# Shaping a minibinder against a PemK/MazF family toxin

A phenylalanine sits in the middle of the site considered here, on a loop flanked by prolines and close to several arginines. It belongs to the target, a type II toxin-antitoxin system PemK/MazF family toxin from Luteibacter. Nothing was measured in the laboratory; all structures and outcomes were computed.

Target sequence: MGLRSRIRPGMVLVCEFPPQDQIRTGEMTKVRPVVVVNRRMSSRPGLVNVIPISMTPPRVLAPWHVAVPATAMPAGWREKPGTRWAKCDMVATVSIERLRASTRHSRVPVSFVTPETLCAIRTALGYLFEIV

Starting binder, a 92-residue minibinder: GLSEEEQDKMVEELQKALRKLKGLNGEAKQEIFNYILTYGDDNEEARKIFEKLKKLAEKAAKKKLSEEEKEEIRKKLRELAEEVKKLIKEAQ

Folding the sequences together gives this model.
Amino acid sequence: MGLRSRIRPGMVLVCEFPPQDQIRTGEMTKVRPVVVVNRRMSSRPGLVNVIPISMTPPRVLAPWHVAVPATAMPAGWREKPGTRWAKCDMVATVSIERLRASTRHSRVPVSFVTPETLCAIRTALGYLFEIV
Amino acid sequence: GLSEEEQDKMVEELQKALRKLKGLNGEAKQEIFNYILTYGDDNEEARKIFEKLKKLAEKAAKKKLSEEEKEEIRKKLRELAEEVKKLIKEAQ
Repeated sequence: MGLRSRIRPGMVLVCEFPPQDQIRTGEMTKVRPVVVVNRRMSSRPGLVNVIPISMTPPRVLAPWHVAVPATAMPAGWREKPGTRWAKCDMVATVSIERLRASTRHSRVPVSFVTPETLCAIRTALGYLFEIV
Repeated sequence: GLSEEEQDKMVEELQKALRKLKGLNGEAKQEIFNYILTYGDDNEEARKIFEKLKKLAEKAAKKKLSEEEKEEIRKKLRELAEEVKKLIKEAQ
């Protein structure tokens, strides 16, 4: 089946966040790469939690900011120089309909963060949520 | 396709293989990793690629690798990544 039926943790996908005129101050907008951080939820199978990835450095580095290697980025998001930041303080629940691969819906493999990077992201979420 | 449990086991085995290959040809590893995670569930060619990767990881796990042996593993990782690219093209 298609990409949406196989979404799983560690996938790096392109997310179509709402346009500027449909958000409140500080919310994520525009098309951005994201990391999927959980499996599909049986209670809400059309939703998934994602972490946006940005090349904009955090103004103040915190435990919930994780560097992501450029090699984990999808095609079209690898070329520009600079550090990619998974900004876990902007974790968002989105419809899977907002997610797509970076290229056509073809046979190109999906990009994944490494297990080490996914672990770092999950740890960063732990700091954000104050889990002991 | 694989069951959820079998998929989890494949991911764990893949993680182990990647740790054994730490520091060797990061771009090639990422291409192979993406391919296996995307297709390893129900594609025989992807499973063959995974078995080849595991063999390379076993070679890399030796503690007394010469620089010559490390370069051989890097070369084989590049070749495996090229095989992956060919398989992707053939599927289009």

That phenylalanine is the target's Phe112. At the start, the binder's second helix lay along its loop, with Phe33 and Leu37 against it and Gln30 and Asn34 hydrogen-bonded to its backbone. The binder's first helix reached the target's Arg39 and Pro115, and its fourth helix met the target's Arg107 and Pro109. Each candidate was made from the best design so far, called the parent, and compared with it.

## 1. Positions 34, 39 and 91

With asparagine 34 to tryptophan, tyrosine 39 to alanine and alanine 91 to glutamate, the binder was predicted to grip the target far worse. No reliable complex emerged. In the parent, Asn34 and Tyr39 had hydrogen-bonded to the target's backbone at Phe112 and Arg107, and Ala91 had rested against that arginine. Losing both bonding side chains may have unmoored the second helix.

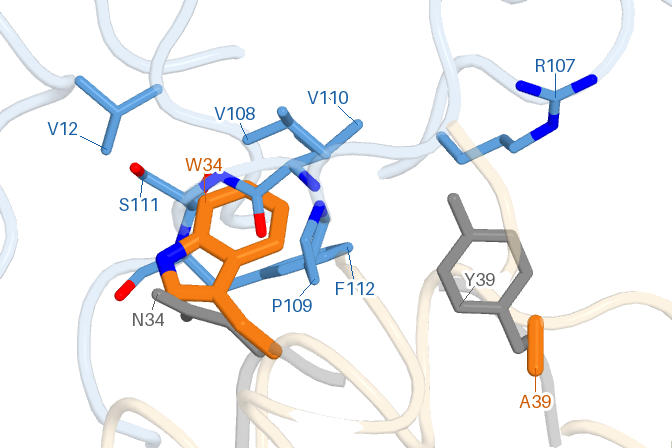
Asparagine 34 to tryptophan and tyrosine 39 to alanine, laid onto the parent's pose beside target Arg107 to Phe112, with old side chains gray, new ones orange and target residues blue. The close-ups each come from a single predicted structure, whose polar contacts are dashed; the text counts only contacts that most of the models share.

## 2. Positions 31 and 87

Changing glutamate 31 to isoleucine and leucine 87 to alanine seemed to hurt predicted binding. Neither residue, in the second and fourth helices respectively, had kept in touch with the target, so the contacts did not explain why the candidate could not be placed with confidence.

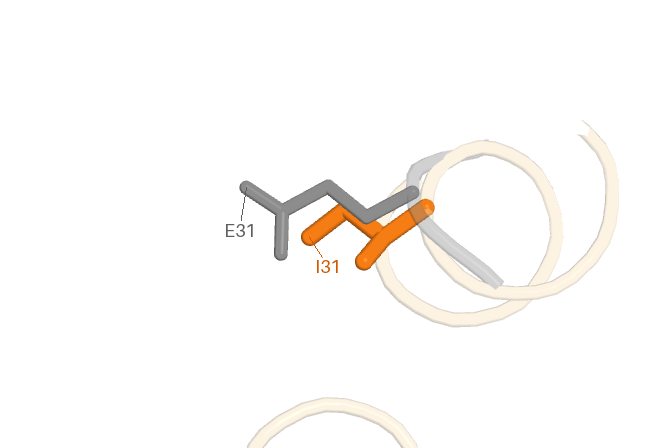
Glutamate 31 to isoleucine, with no target residue near enough to draw.

## 3. Positions 37 and 91

The expected effect on affinity of leucine 37 to phenylalanine with alanine 91 to tyrosine was detrimental. Leu37 had lain against the target's Phe112, and Ala91 against its Arg107. The new pose was uncertain; one or both rigid rings may have fitted poorly where aliphatic side chains had been.

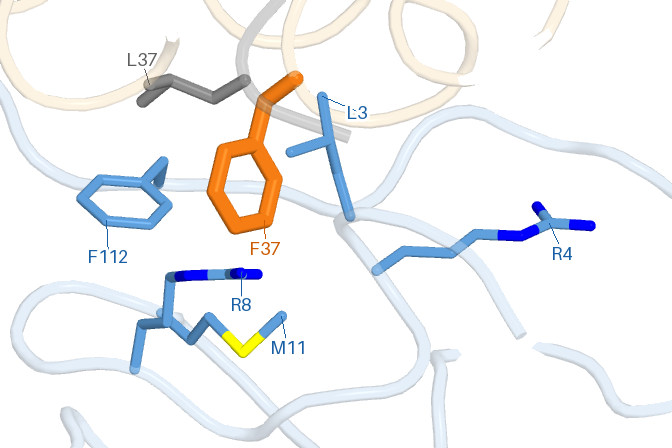
Leucine 37 to phenylalanine near target Leu3, Arg8 and Phe112.

## 4. Positions 22, 30 and 33

Lysine 22 to alanine, glutamine 30 to asparagine and phenylalanine 33 to tyrosine strongly disfavored binding in the model. No dependable pose was found. Lys22, in a loop, had made no lasting contact, while Phe33 had covered the target from Phe112 to Pro115. Gln30 had bonded to the target's Phe112 backbone, which asparagine, one carbon shorter, might not reach.

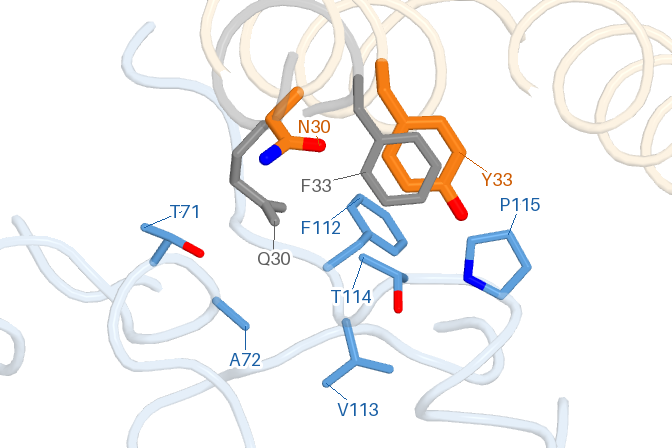
Phenylalanine 33 to tyrosine and glutamine 30 to asparagine near target Thr71 and Phe112 to Pro115.

## 5. Positions 19 and 35

With arginine 19 to leucine and tyrosine 35 to arginine, the computed grip was much weaker. Arg19 had only grazed the target's Glu116, and Tyr35 had leaned on its Pro109. The complex could not be modelled reliably, but a new positive charge near an arginine-rich surface was a plausible liability.

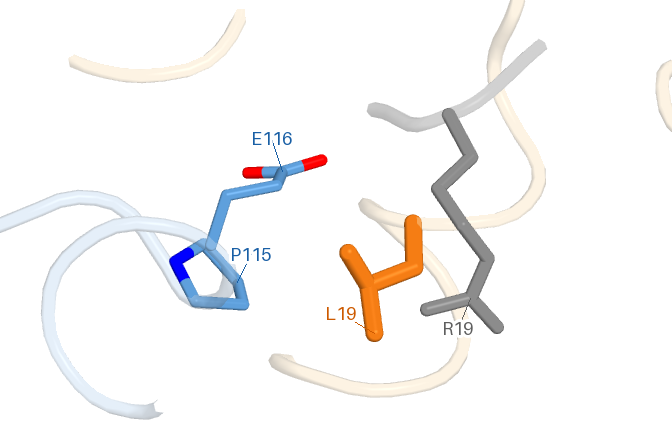
Arginine 19 to leucine beside target Pro115 and Glu116.

## 6. Positions 18, 37 and 39

Leucine 18 to methionine, leucine 37 to phenylalanine and tyrosine 39 to phenylalanine appeared to hurt predicted binding badly. No trustworthy pose remained. Leu18 had touched the target's Pro115. Phe39 lacked the hydroxyl with which tyrosine could bond to the target's Arg107 backbone, and Phe37 had already featured in a setback, so there were several suspects.

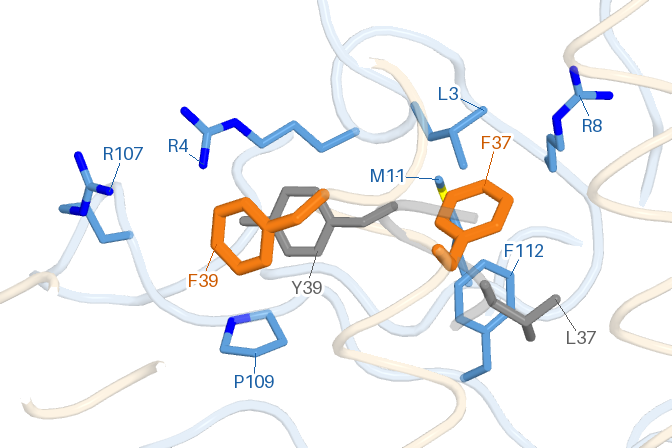
Leucine 37 and tyrosine 39, each changed to phenylalanine, near target Arg107, Pro109 and Phe112.

## 7. Positions 7 and 34

For glutamine 7 to histidine with asparagine 34 to tyrosine, the expected effect on affinity was severely detrimental. The binder's placement became unclear. Gln7 had merely brushed the target's Arg8, whereas Asn34 had nestled against its Val110 and Ser111 while bonding to the Phe112 backbone. As in candidate 1, a bulky ring probably could not replace that small amide.

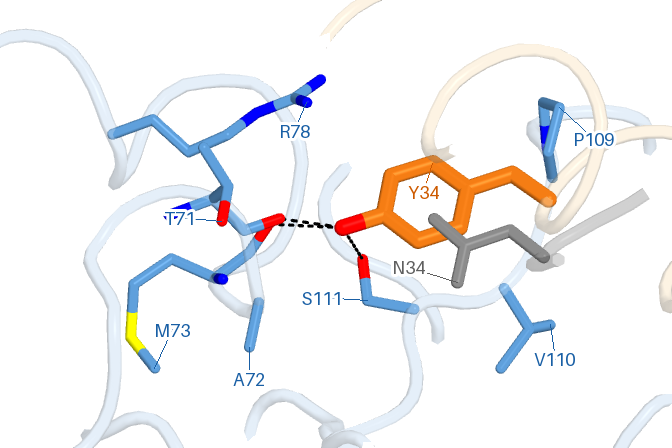
Asparagine 34 to tyrosine near target Thr71, Val110 and Ser111.

## 8. Positions 33 and 37

Phenylalanine 33 to tyrosine and leucine 37 to methionine strongly favored binding in the model. Tyr33 still met the target's Phe112 and Pro115, though no longer Val113 or Thr114. Met37 stayed against Phe112 but gave up a backbone hydrogen bond to the target's Arg8. In the first helix, Glu4 moved from the target's Arg39 to its Arg6, and Gln7 gained hydrogen bonds to target Arg6 and Arg8.

Flexible methionine may have let the helices settle better, although neither change was tested alone. Tyr33 was evidently acceptable here, which cast more suspicion on its companions in candidate 4. This design became the parent.

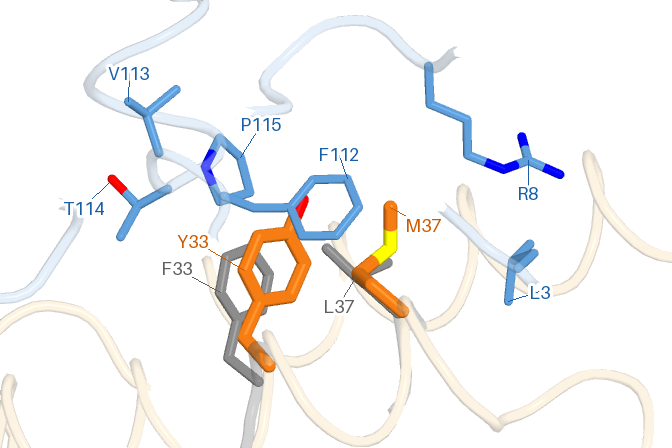
Phenylalanine 33 to tyrosine and leucine 37 to methionine around target Arg8, Phe112 and Pro115.

## 9. Positions 8, 27 and 30

With aspartate 8 to asparagine, glutamate 27 to aspartate and glutamine 30 to asparagine, the predicted grip was far poorer. Neutral Asn8 lost the salt bridges to the target's Arg6, Arg8 and Arg39. Asp27 scarcely reached the target's Thr71, and Asn30 left Thr71, Ala72 and the Phe112 backbone for Thr114. These were conservative substitutions, yet charge and reach both seemed to matter.

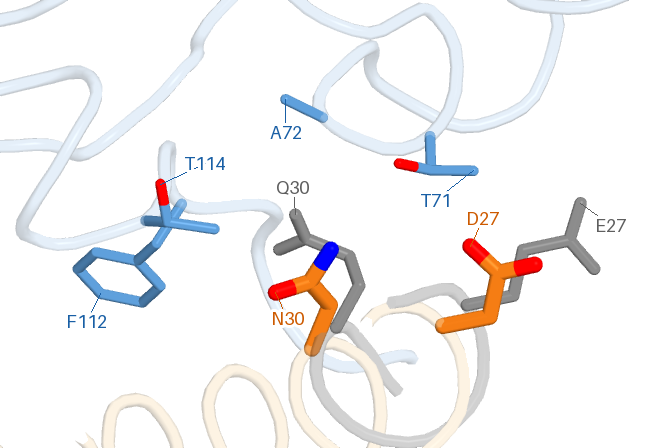
Glutamine 30 to asparagine and glutamate 27 to aspartate near target Thr71, Phe112 and Thr114.

## 10. Positions 8 and 19

Aspartate 8 to glutamine with arginine 19 to glutamate seemed to harm computed binding. Gln8 kept none of the salt bridges, and Glu19 lost a faint contact with the target's Pro115 and Glu116. The binder shifted, and Gln7 released the target's Arg6 and Arg8. Once again, removing the charge at position 8 was a likely cost.

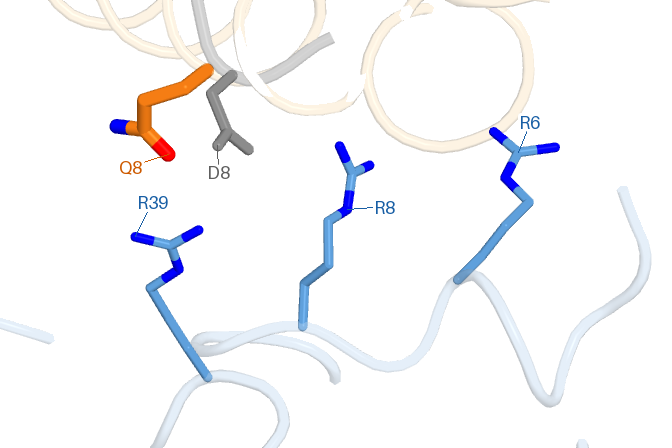
Aspartate 8 to glutamine facing target Arg6, Arg8 and Arg39.

## 11. Positions 16 and 42

Essentially no effect on affinity was expected from lysine 16 to glutamate with aspartate 42 to glutamate. Position 16 stayed clear of the target. Position 42, in a loop, lost its salt bridge to the target's Arg4, while the binder's Glu4 gained one to target Arg6, perhaps compensating. The parent was retained.

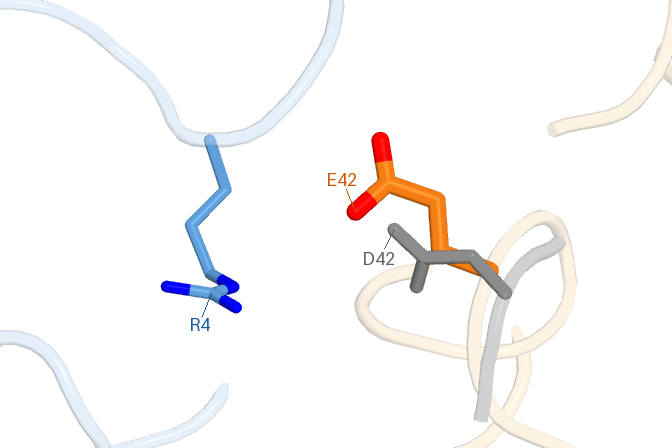
Aspartate 42 to glutamate near target Arg4.

## 12. Positions 39 and 41

Tyrosine 39 to arginine and aspartate 41 to asparagine disfavored modelled binding. The binder's new arginine preserved hydrogen bonds to the target's Ser106 and Arg107 backbone, but lost Pro109 and came close to the target's Arg6, where like charges probably repelled. Asn41 no longer touched the target's Leu3, and the pose moved.

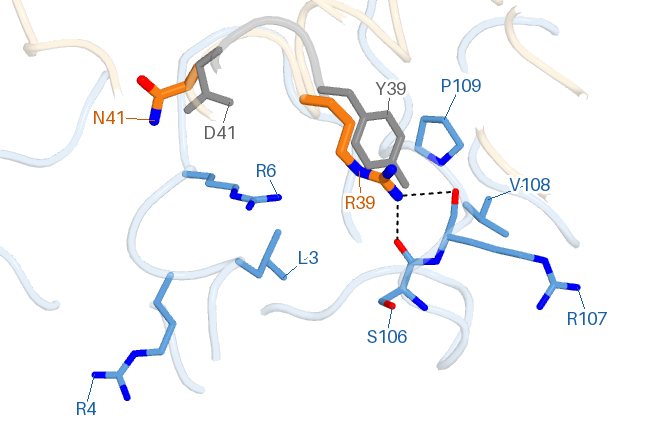
Tyrosine 39 to arginine and aspartate 41 to asparagine near target Leu3, Arg6 and Arg107.

## 13. Positions 35, 38 and 39

With tyrosine 35 to lysine, threonine 38 to asparagine and tyrosine 39 to histidine, the binder was expected to hold on much less well. Asn38 kept threonine's bond to the target's Val110 backbone and added one to its Arg4. However, Lys35 lost a light touch on the target's Pro109, and His39 gave up all of tyrosine's contacts, probably the larger loss. Asp8 also parted from the target's Arg39.

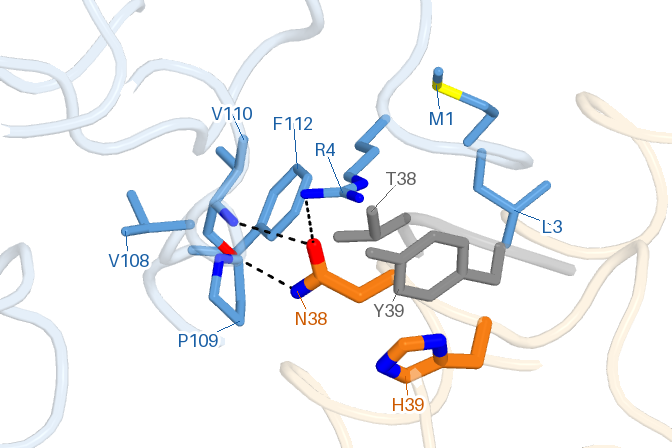
Threonine 38 to asparagine and tyrosine 39 to histidine near target Arg4, Pro109 and Val110.

## 14. Positions 18, 19 and 27

Leucine 18 to lysine, arginine 19 to asparagine and glutamate 27 to serine appeared to damage predicted binding greatly. No credible pose resulted. Leu18 had rested on the target's Pro115, with Arg19 at the fringe, and Glu27 had reached its Thr71. A charged lysine may have been ill suited to the nonpolar proline ring.

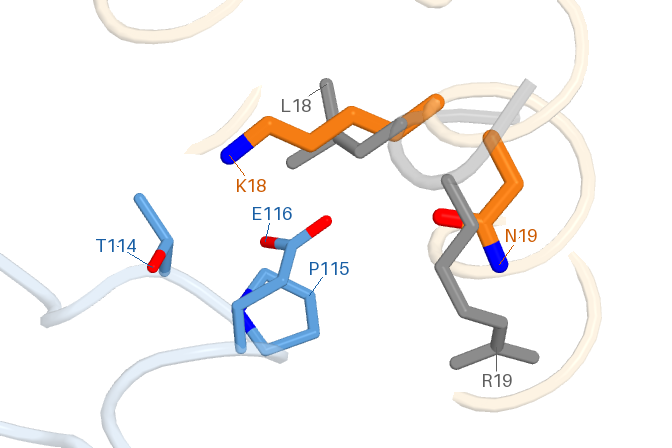
Leucine 18 to lysine and arginine 19 to asparagine beside target Thr114 to Glu116.

## 15. Positions 42, 87 and 91

The expected effect on affinity of aspartate 42 to glutamate, leucine 87 to alanine and alanine 91 to leucine was beneficial. Glu42 held the salt bridge to the target's Arg4 this time, Ala87 remained off the interface, and Tyr33 gained contact with target Thr114. Leu91 lay against the target's Arg107, perhaps covering more of its hydrocarbon stem than alanine had. The credit could not be divided, and all three changes passed into the new parent.

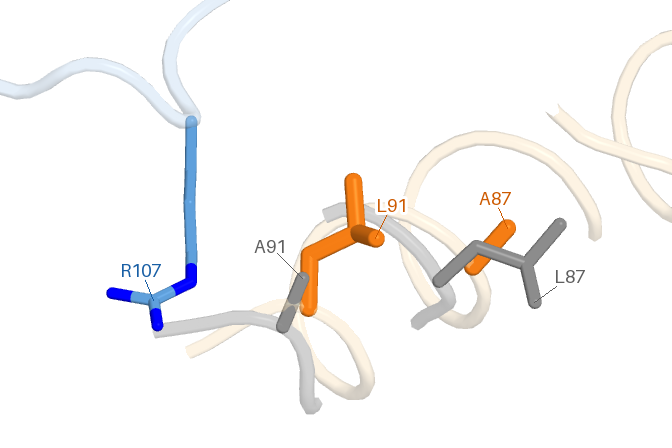
Alanine 91 to leucine and leucine 87 to alanine near target Arg107.

## 16. Positions 18 and 29

Leucine 18 to lysine and lysine 29 to glutamate heavily disfavored binding in the prediction. Position 29 was out of contact before and after. Lys18 retained the target's Pro115 but lost Thr114, and as the binder shifted, Glu4 and Gln7 lost contacts near the target's N-terminus. Together with candidate 14, this suggested that position 18 should stay nonpolar.

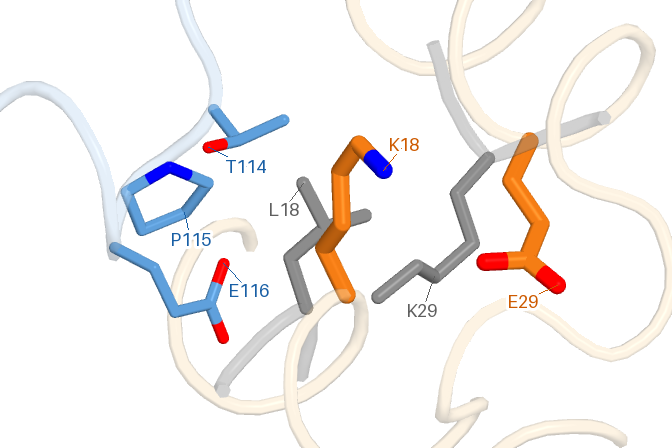
Leucine 18 to lysine and lysine 29 to glutamate near target Thr114 to Glu116.

## 17. Positions 22, 34 and 38

With lysine 22 to tyrosine, asparagine 34 to isoleucine and threonine 38 to isoleucine, the modelled grip fell sharply. The complex was left unresolved. Lys22 had lain against the target's Glu116, while Asn34 and Thr38 had bonded to its backbone at Phe112 and Val110. Isoleucine side chains cannot hydrogen-bond, so those backbone groups probably went without partners.

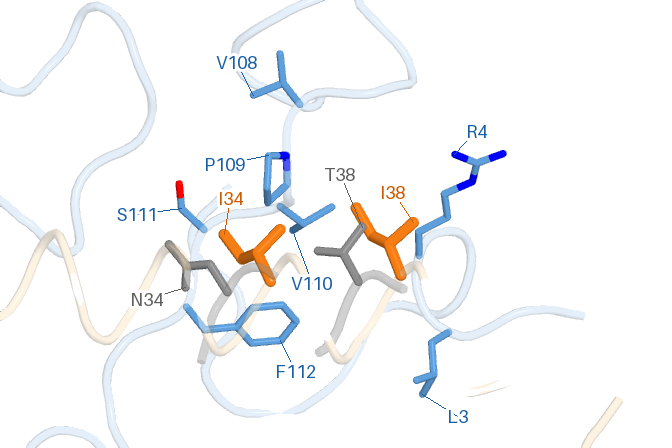
Threonine 38 and asparagine 34, each changed to isoleucine and laid onto the parent's pose, beside target Pro109 to Phe112.

## 18. Positions 42 and 91

Glutamate 42 to lysine with leucine 91 to glutamate seemed to hurt computed binding. Glu91 stayed against the target's Arg107 and added a salt bridge to it, but Lys42 lost the bridge to target Arg4 and only skimmed Gly2. The new ion pair apparently could not offset the charge reversal, the loss of leucine, or both.

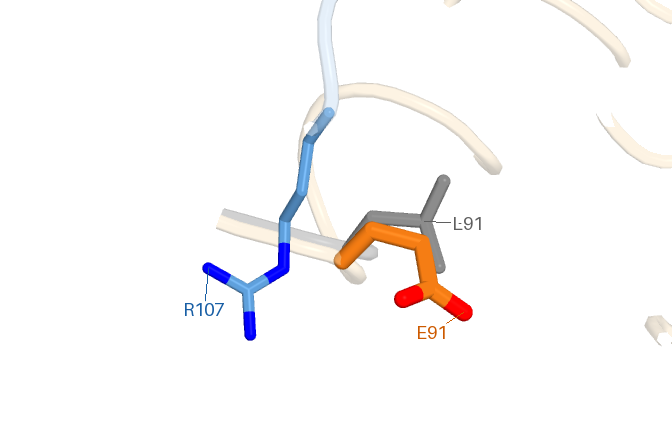
Leucine 91 to glutamate beside target Arg107.

## 19. Positions 16 and 18

For lysine 16 to glutamate with leucine 18 to methionine, the expected effect on affinity was beneficial. Glu16 remained away from the target, and Met18 kept the target's Pro115 while letting go of Thr114. These contacts did not explain the gain; methionine's flexibility or a more negative binder surface might have contributed. Both changes were kept.

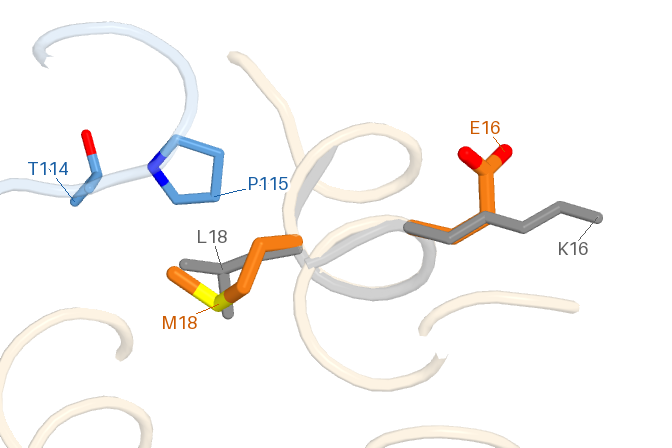
Leucine 18 to methionine and lysine 16 to glutamate near target Thr114 and Pro115.

## What the target wants from a binder

Candidate 19 was the best design overall, with a confidently modelled interface and far better predicted binding than the start. It carried Glu16, Met18, Tyr33, Met37, Glu42, Ala87 and Leu91.

Final sequence: GLSEEEQDKMVEELQEAMRKLKGLNGEAKQEIYNYIMTYGDENEEARKIFEKLKKLAEKAAKKKLSEEEKEEIRKKLRELAEEVKKAIKELQ

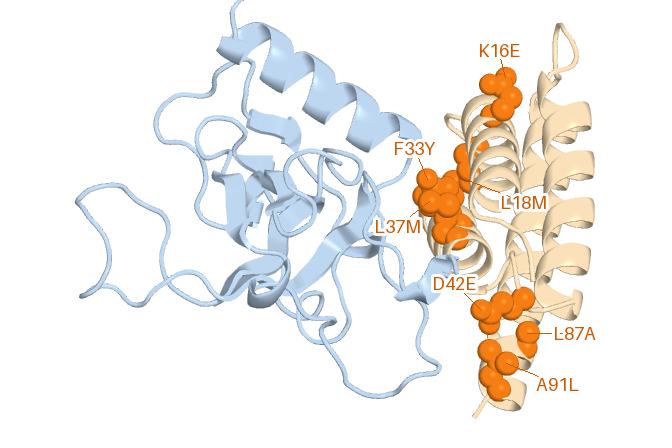
The final complex, with the target pale blue, the binder pale orange and side chains differing from the start as orange spheres.

Because changes came in groups, the preferences at single positions were inferences. The predictions favored a second helix that hydrogen-bonded to the target's loop backbone: Gln30 and Asn34 to target Phe112, Thr38 to target Val110, and Tyr39 to target Arg107. Around these, they favored Tyr33 and Met37 against the target's Phe112, a nonpolar side chain such as Met18 on its Pro115, and Leu91 along its Arg107. The target's Arg6 and Arg39 called for an acid at binder position 8, with Gln7 hydrogen-bonding alongside.

The predictions argued against shortening the binder's Gln30, replacing Asn34 with a ring or a nonpolar side chain, putting phenylalanine at 37, giving up Tyr39 or neutralizing Asp8. They also disfavored designs with positive charge at binder positions 18, 35, 39 or 42, where it would lie near the target's prolines or arginines.